The target is UPF0102 protein AMK73_00335, a bacterial protein.

Target sequence: MGRRGEREAADHLKRLGYTILERNYRIRQGEIDLVAFRDGVLAFVEVRAQTEPAMVDALYTITRRKQRRIIKAAQTYVALNAVERGEVELRFDVVAVLFNDRGQRRDIRHIEGAFQETPKGFT

Starting nanobody, numbered straight along the chain rather than by an antibody scheme: DVQLVESGGGVVQPGGSLRLSCVASGYTSSIFIMGWYRQAPGKEREKVAHIFWFGYIKYADSAKGRFTISRDESKNTVYLQMNSLRPEDTAAYYCRASLPYRGESYWGQGTLVTVSS

Predicted complex (target, then binder):
């Protein structure tokens, strides 16, 4: 399911004109399911997949802990590729994939900017 | 080890054109980002234009419509065609490159562009 959901999400993004730059990017402190690029936006994508009956609202909600792990991995990706400020915009997205109980894809949705890099305000 | 060599700078009248070249050598992996920065006397270094390995190009507002970045992959060379030059384009122009997962920027020595009557 997870591998199938990620493939469905990647294919969906490609149909929307994204270039997939990385899949399953991992560091010790976090991970990103897909790194994608379109029109000056570097999108760090969390893929959520479930089979019906699904907790539909839960597909879109990313815990603060998970957000921090994705943000940390994204910061590392940017630093290791020496991406300078202003060369791209960074965005954190969710792609939600819903399957029926026969394993057929029922729905796929892309939520652009599902959360922000600023995990909290000033101390 | 990684070396970037700029050329093509010079003195030109307002409204003129110049073509800068940046030749990269001393590496075995693909370049991730390559592009041009400039620094005028007494000012901060600013972005001009850059190109990603997958072909995306971005221009600074000051460069849009007048400057064109291009790449010759067979020669590891990036060009900056500068048209309709103005006195405010006077600066040292620097080439920058990054390599995948190296965590470093590489810079050339710079080439001077002077736009003056």
């Amino acid at each position: 399911m997870g591998r199938r959901g990620e493939r469905e999400a990647a294919d969906h993004l490609k149909r929307l004109g994204y270039t997939i730059l990385e899949r399953n990017y991992r560091i010790r402190q976090g991970e990103i399911d897909l790194v994608a690029f379109r029109d000056g936006v570097l999108a760090f994508v969390e893929v959520r997949a479930q089979t019906e009956p699904a907790m539909v609202d839960a597909l879109y909600t990313i815990t603060r802990r998970k957000q921090r792990r994705i943000i940390k991995a994204a910061q590392t990706y940017v630093a290791l590729n020496a991406v300078e400020r202003g060369e791209v915009e960074l965005r954190f997205d969710v792609v939600a994939v819903l399957f029926n109980d026969r394993g057929q894809r029922r729905d796929i949705r892309h939520i652009e900017g599902a959360f922000q890099e600023t995990p909290k305000g000033f101390t | 080890d990684v070396q970037l060599v700029e050329s093509g700078g010079g003195v030109v009248q307002p409204g003129g054109s110049l073509r800068l070249s940046c030749v990269a050598s001393g590496y075995t992996s693909s370049i991730f980002i390559m592009g041009w920065y400039r620094q005028a006397p007494g000012k901060e270094r600013e972005k001009v234009a850059h190109i990603f390995w997958f072909g995306y190009i971005k221009y600074a507002d000051s460069a849009k419509g007048r400057f064109t970045i291009s790449r010759d992959e067979s020669k590891n060379t990036v060009y900056l065609q500068m048209n309709s030059l103005r006195p405010e384009d006077t600066a040292a122009y620097y080439c920058r490159a990054s390599l995948p997962y190296r965590g470093e920027s590489y810079w050339g020595q710079g080439t001077l562009v002077t736009v003056s009557s």

Every structure and every binding effect described here was predicted by computer; none was measured.

The first step took the starting nanobody as the working design and made the mutation F52→L. This variant was predicted to bind the target far less tightly than the working design. F52 sits in CDR2, where its aromatic ring packed against V88 of the target. With leucine there, the modelling gave no binding arrangement that could be trusted, so there were no new contacts to read. Leucine is also hydrophobic, but it is smaller and has no ring, and that loss of flat aromatic surface is a likely reason for the drop. The starting sequence remained the working design.

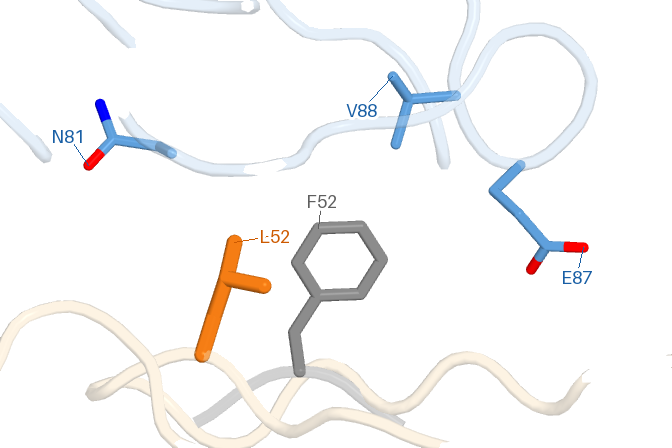
F52→L in CDR2, with the old side chain in gray, the new one in orange, and the target's N81, E87 and V88 in blue. In every panel, a dashed line is a polar contact in that particular model; only those that persist from model to model count as bonds in the text.

The next step, Y101→G, was evaluated for its effect on binding, and the predicted call was unfavorable, by a plain margin. Y101 lies in CDR3 and did several jobs at once. It hydrogen-bonded to the target's E22, packed on Y77, L80 and N81, and used its own backbone to hydrogen-bond with the backbone of L80 and with N81. G101 kept only the backbone pairing with L80. Elsewhere, the binder's I33 and Y37 both lost their contacts with E87. Glycine has no side chain with which to replace the tyrosine's ring or its hydrogen bond to E22, which probably explains the loss. The mutation was dropped.

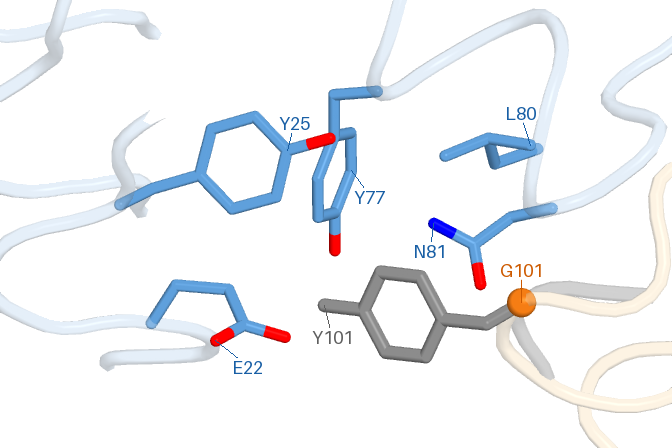
Y101→G in CDR3, shown with the target's E22, Y25, Y77, L80 and N81.

Against the target, the R96→H variant was predicted to perform far worse than the working design. R96, in CDR3, formed salt bridges with the target's E84 and E87, packed on E84, and reached the backbone of A82 with a hydrogen bond from its side chain. The histidine version settled into no dependable position on the target. The old contacts show what was at stake, but they don't establish why histidine did so badly, so the cause is best left open. R96 stayed in place.

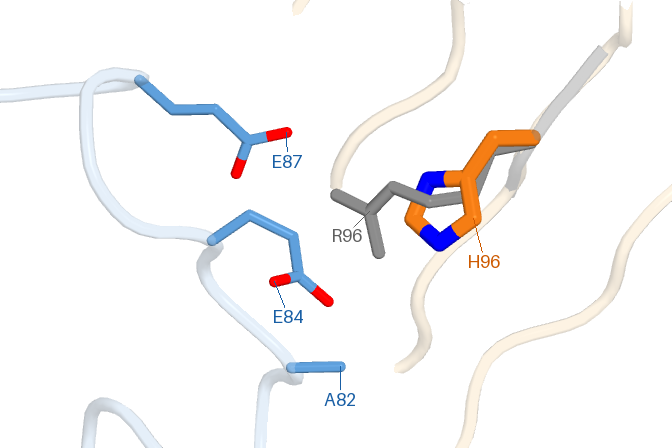
R96→H in CDR3, with the variant laid onto the earlier design's pose beside the target's A82, E84 and E87.

Swapped into the working design, the R102→S change was predicted to impair binding severely. R102 is another CDR3 residue, and its one listed contact was a hydrogen bond between its backbone and the backbone of the target's L80. A serine could in principle make that same bond, since every amino acid but proline has the needed backbone groups. Yet the prediction for S102 lacked a reliable pose. The contacts do not explain this result, because the arginine side chain had no recorded partner on the target. The working design was unchanged.

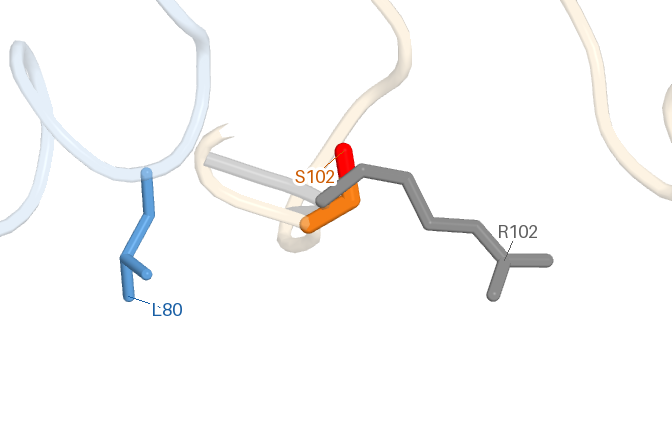
R102→S in CDR3, shown with the target's L80.

The S98→N mutation was predicted to compromise affinity for the target by a large margin. S98, also in CDR3, used its small side chain to hydrogen-bond with the backbone of N81 on the target. Asparagine is polar too and can form hydrogen bonds, but the model could not place the N98 variant with any confidence. Since polarity was kept and size was not, the likelier problem is that the larger side chain fitted poorly in this spot. Serine was retained.

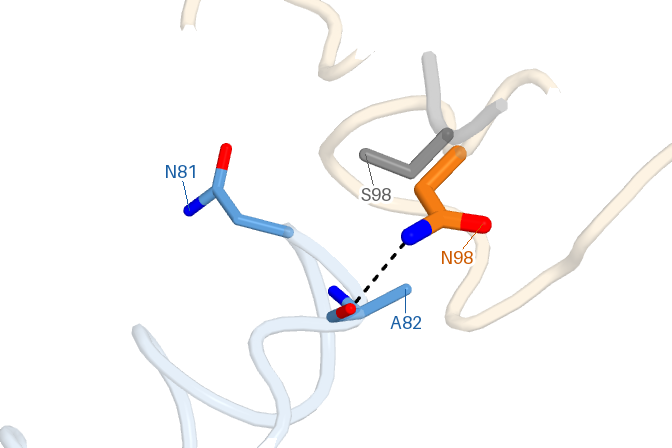
S98→N in CDR3, shown with the target's N81 and A82.

The R96→K variant probably binds far less strongly, according to the prediction. This was a second mutation at R96, whose side chain was still engaged with E84, E87 and the backbone of A82. Lysine keeps the positive charge, so it might have been expected to preserve the attraction to the two acids. Instead, the predicted complex was too uncertain to interpret. The inference is limited but useful: a positive charge at position 96 was not sufficient by itself. The working design still carried R96.

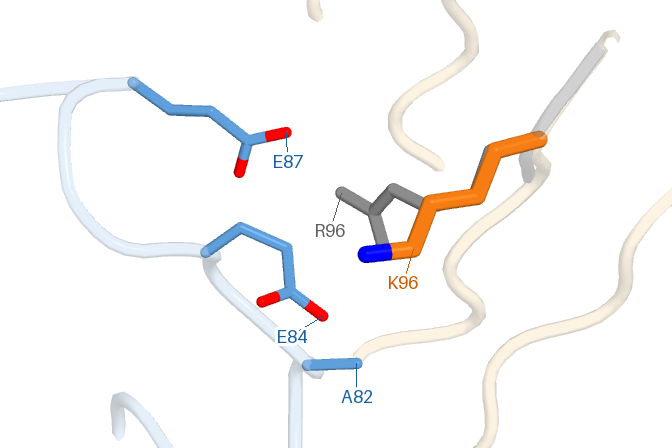
R96→K in CDR3, with the variant laid onto the earlier design's pose beside the target's A82, E84 and E87.

The F32→L variant of this nanobody was predicted to bind the target less tightly than the working design, a plain loss. F32 belongs to CDR1 and packed its ring against the target's N81. L32 gave no pose clear enough to show what replaced that contact. Leucine is greasy but smaller than phenylalanine and not aromatic, so the lost ring surface may account for the weaker prediction. F32 was kept.

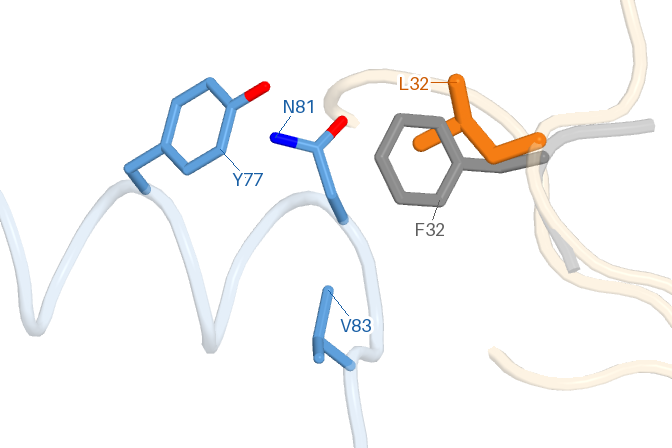
F32→L in CDR1, shown with the target's Y77, N81 and V83.

R96→F was evaluated for its effect on binding, and the predicted call was favorable, by a plain margin. The mutation gave up everything R96 had done: the salt bridges with E84 and E87, the packing on E84 and the hydrogen bond to the backbone of A82. F96 itself made only slight contact with A82. The gains came from neighbors. The binder's K47, a framework residue, formed salt bridges with both E84 and E87, and Y37 moved its hydrogen bond from E87 to E84. In exchange, I33 no longer packed on E87, nor F52 on V88. Perhaps removing the arginine left the two acids free to pair with K47, although that does not explain why histidine fared so differently. This variant became the working design, with F96 in place.

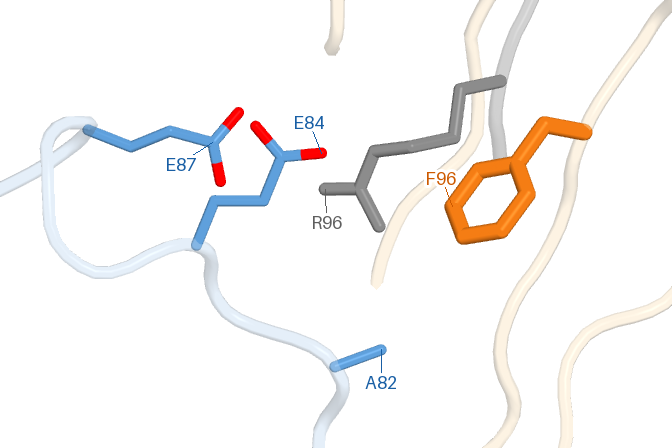
R96→F in CDR3, shown with the target's A82, E84 and E87.

Against the target, the Y101→Q variant was predicted to perform far worse than the new working design. Y101 was still central to CDR3: it hydrogen-bonded to E22, packed on E22, Y25, Y77 and N81, and made backbone hydrogen bonds with L80 and N81. Glutamine can hydrogen-bond, but it has no aromatic ring, and no trustworthy pose emerged for it. Together with the earlier glycine result, this suggests that the ring matters here and that a polar group alone cannot stand in for it. Y101 stayed.

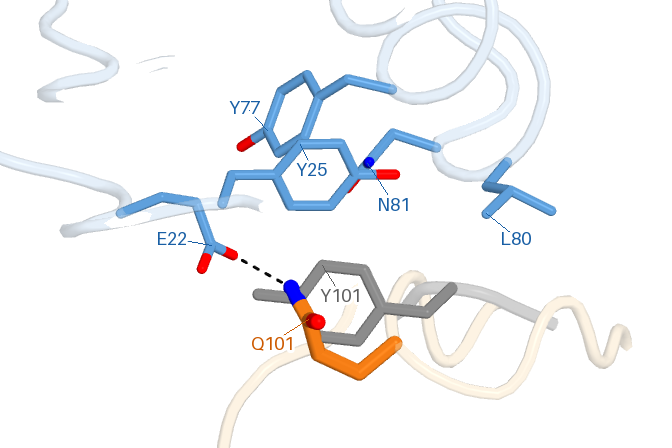
Y101→Q in CDR3, shown with the target's E22, Y25, Y77, L80 and N81.

Swapped into the working design, the P100→R change was predicted to boost binding to the target strongly. P100 sits in CDR3 and had made only faint contact with L80 and N81. R100 formed a salt bridge with the target's E22, and F32 in CDR1 picked up packing on V83. The plain reading is one of charge: a positive side chain now faced a negative one, where proline had offered nothing of the kind. The mutation was carried forward, so the working design now held both F96 and R100.

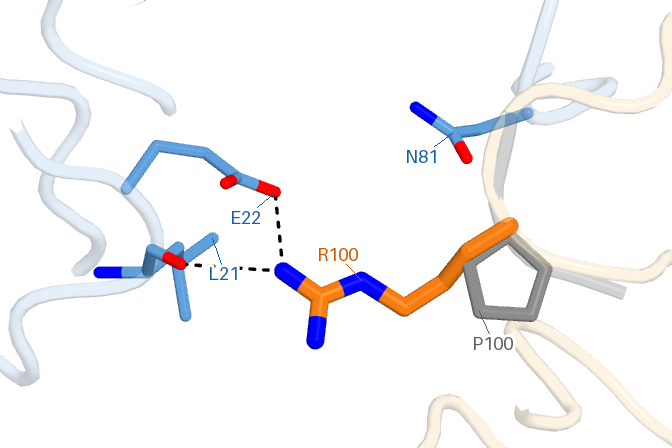
P100→R in CDR3, shown with the target's L21, E22 and N81.

The F52→I mutation was predicted to compromise affinity for the target by a large margin. In the updated working design, F52 of CDR2 packed on V83 and E87 rather than V88. Isoleucine is hydrophobic and branched, but it has no ring, and its modelled complex was not reliable enough to yield contacts. Leucine had met a similar fate at this position, so the shared lack of an aromatic ring is a reasonable suspect. F52 was retained.

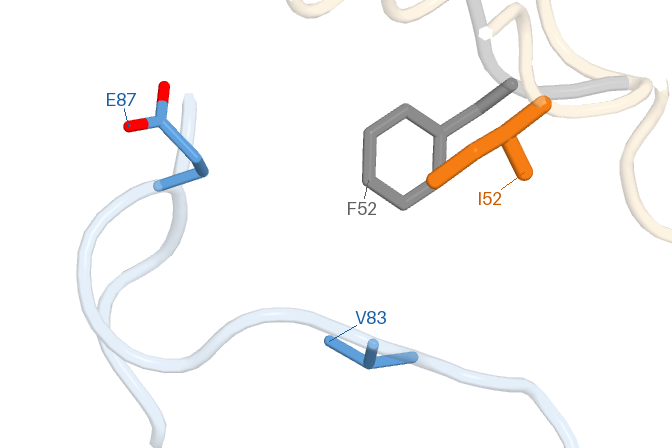
F52→I in CDR2, shown with the target's V83 and E87.

The R100→E variant probably binds far less strongly, as predicted. This mutation reversed the charge at the CDR3 position that had just gained its salt bridge with E22. E100 lost that bridge and made only marginal contact with L80 and N81. Next to it, Y101 gained packing on N81 but lost its packing on E22. Two negative side chains repel each other, so placing a glutamate near E22 is a likely cause of the fall. R100 remained in the working design.

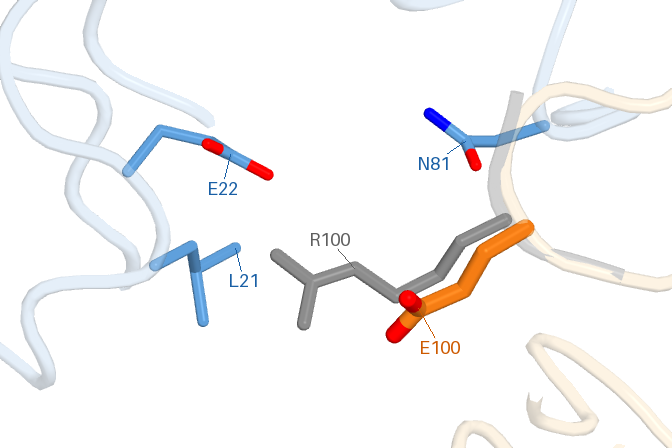
R100→E in CDR3, shown with the target's L21, E22 and N81.

The H50→Y variant was predicted to bind the target far less tightly than the working design. H50 lies in CDR2, where it packed on E84 and E87 and hydrogen-bonded to E87. Y50 kept only the packing on E87. The effects spread to neighboring residues, as I33 lost its packing on V83 and F52 lost its packing on both V83 and E87. Tyrosine is larger than histidine, and its extra bulk may have pushed these neighbors out of place. The histidine was kept.

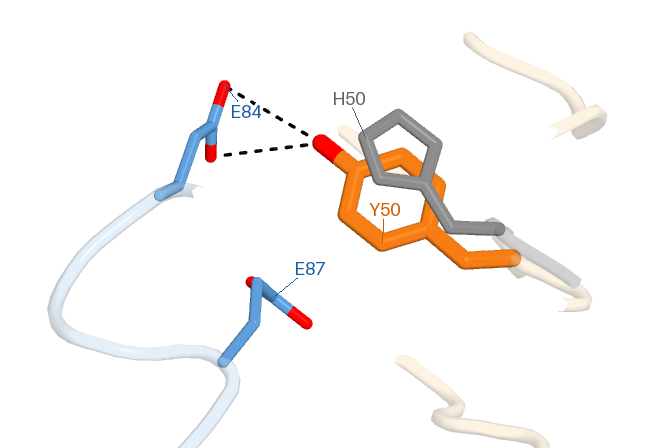
H50→Y in CDR2, shown with the target's E84 and E87.

F54→Y was evaluated for its effect on binding, and the predicted call was strongly unfavorable. F54, in CDR2, packed on L21 and F37, two hydrophobic residues of the target. Tyrosine keeps the ring and adds a hydroxyl, yet the prediction offered no firm placement for Y54. A polar group is poorly suited to greasy surroundings unless it finds a partner, which may be the difficulty here. The working design went on with F54.

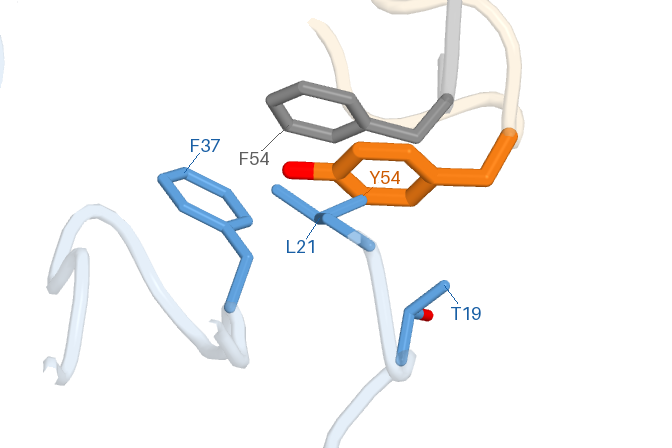
F54→Y in CDR2, shown with the target's T19, L21 and F37.

Against the target, the G103→L variant was predicted to perform far worse than the working design. G103, near the end of CDR3, formed a backbone-to-backbone hydrogen bond with the target's L80. L103 packed its side chain on L80 instead, and that hydrogen bond disappeared. So did the matching backbone bond between Y101 and L80. Adding a bulky side chain where glycine has none probably disturbed the close backbone pairing, and the new hydrophobic contact did not make up for it. Glycine stayed.

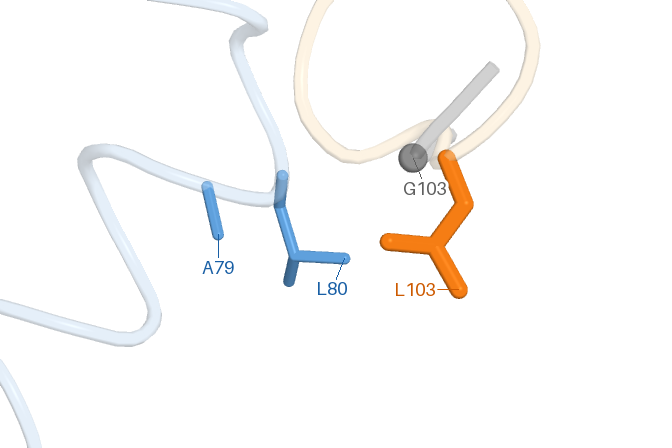
G103→L in CDR3, shown with the target's A79 and L80.

Swapped into the working design, the R100→N change was predicted to impair binding to the target severely. R100 was still holding its salt bridge with E22. Asparagine is polar but uncharged, so it cannot form a salt bridge, and the model found no convincing arrangement for it. This agrees with the glutamate result: the predictions at position 100 seem to depend on positive charge, not on polarity in general. R100 was kept.

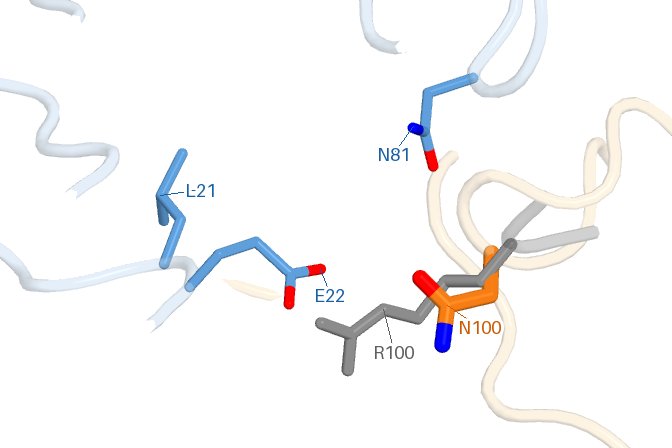
R100→N in CDR3, shown with the target's L21, E22 and N81.

The F52→Y mutation was predicted to boost affinity for the target, by a plain margin. F52 had packed on V83 and E87. Y52 kept the packing on V83 and made a hydrogen bond to E87. There were small costs, since I33 lost its packing on V83 and Y37 lost its hydrogen bond to E84. Tyrosine preserves the aromatic ring, which leucine and isoleucine lacked, and adds a hydroxyl that can serve the acidic neighbor, which probably explains the gain. The mutation was carried forward.

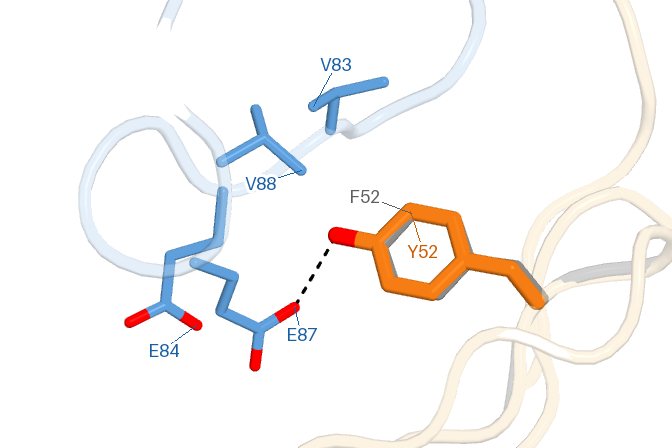
F52→Y in CDR2, shown with the target's V83, E84, E87 and V88.

That variant was the best design overall. It differs from the starting nanobody by R96→F, P100→R and F52→Y, and it was predicted to bind far better than the start.

Final design: DVQLVESGGGVVQPGGSLRLSCVASGYTSSIFIMGWYRQAPGKEREKVAHIYWFGYIKYADSAKGRFTISRDESKNTVYLQMNSLRPEDTAAYYCFASLRYRGESYWGQGTLVTVSS

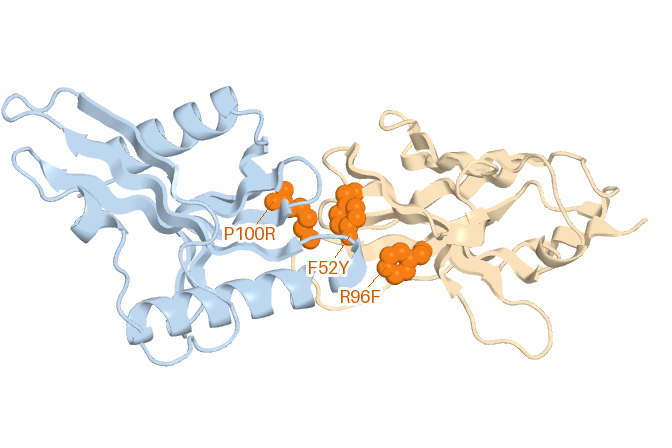
The whole final complex, with the target in pale blue, the binder in pale orange, and the side chains that differ from the start as orange spheres.

Taken together, the predictions favor a binder that meets this target in three ways. The first is through charge. E22 calls for a positive side chain at position 100, where arginine did well and both asparagine and glutamate did badly. E84 and E87 form a second acidic patch, served in the final model by K47, with H50 and Y52 also hydrogen-bonding to E87. K47 was never varied, so its importance is inferred from its contacts alone.

The second is through aromatic rings. Position 101 favors tyrosine, which combines packing on Y25 and Y77 with a hydrogen bond to E22; glycine and glutamine both lost ground. Position 52 also favors an aromatic residue, with tyrosine ahead of phenylalanine, and leucine and isoleucine far behind. Phenylalanine was preferred to leucine at position 32. At position 54, beside L21 and F37, phenylalanine was preferred to tyrosine, so a hydroxyl that helps near an acid may hurt in a greasy pocket.

The third is through close backbone pairing with L80, made by residues 101 to 103 of CDR3. Position 103 should stay glycine, and small S98 nearby should not be enlarged to asparagine. R102 is also best left alone, although its contacts don't show why serine did so poorly.

Position 96 calls for the most caution. Phenylalanine was predicted to beat arginine, while histidine and lysine were far worse, and the benefit seems to come through rearranged neighbors more than through F96 itself. Overall, the predictions advise against negative or merely polar side chains facing E22, aliphatic replacements for the key rings, and added bulk at positions 50, 98 and 103.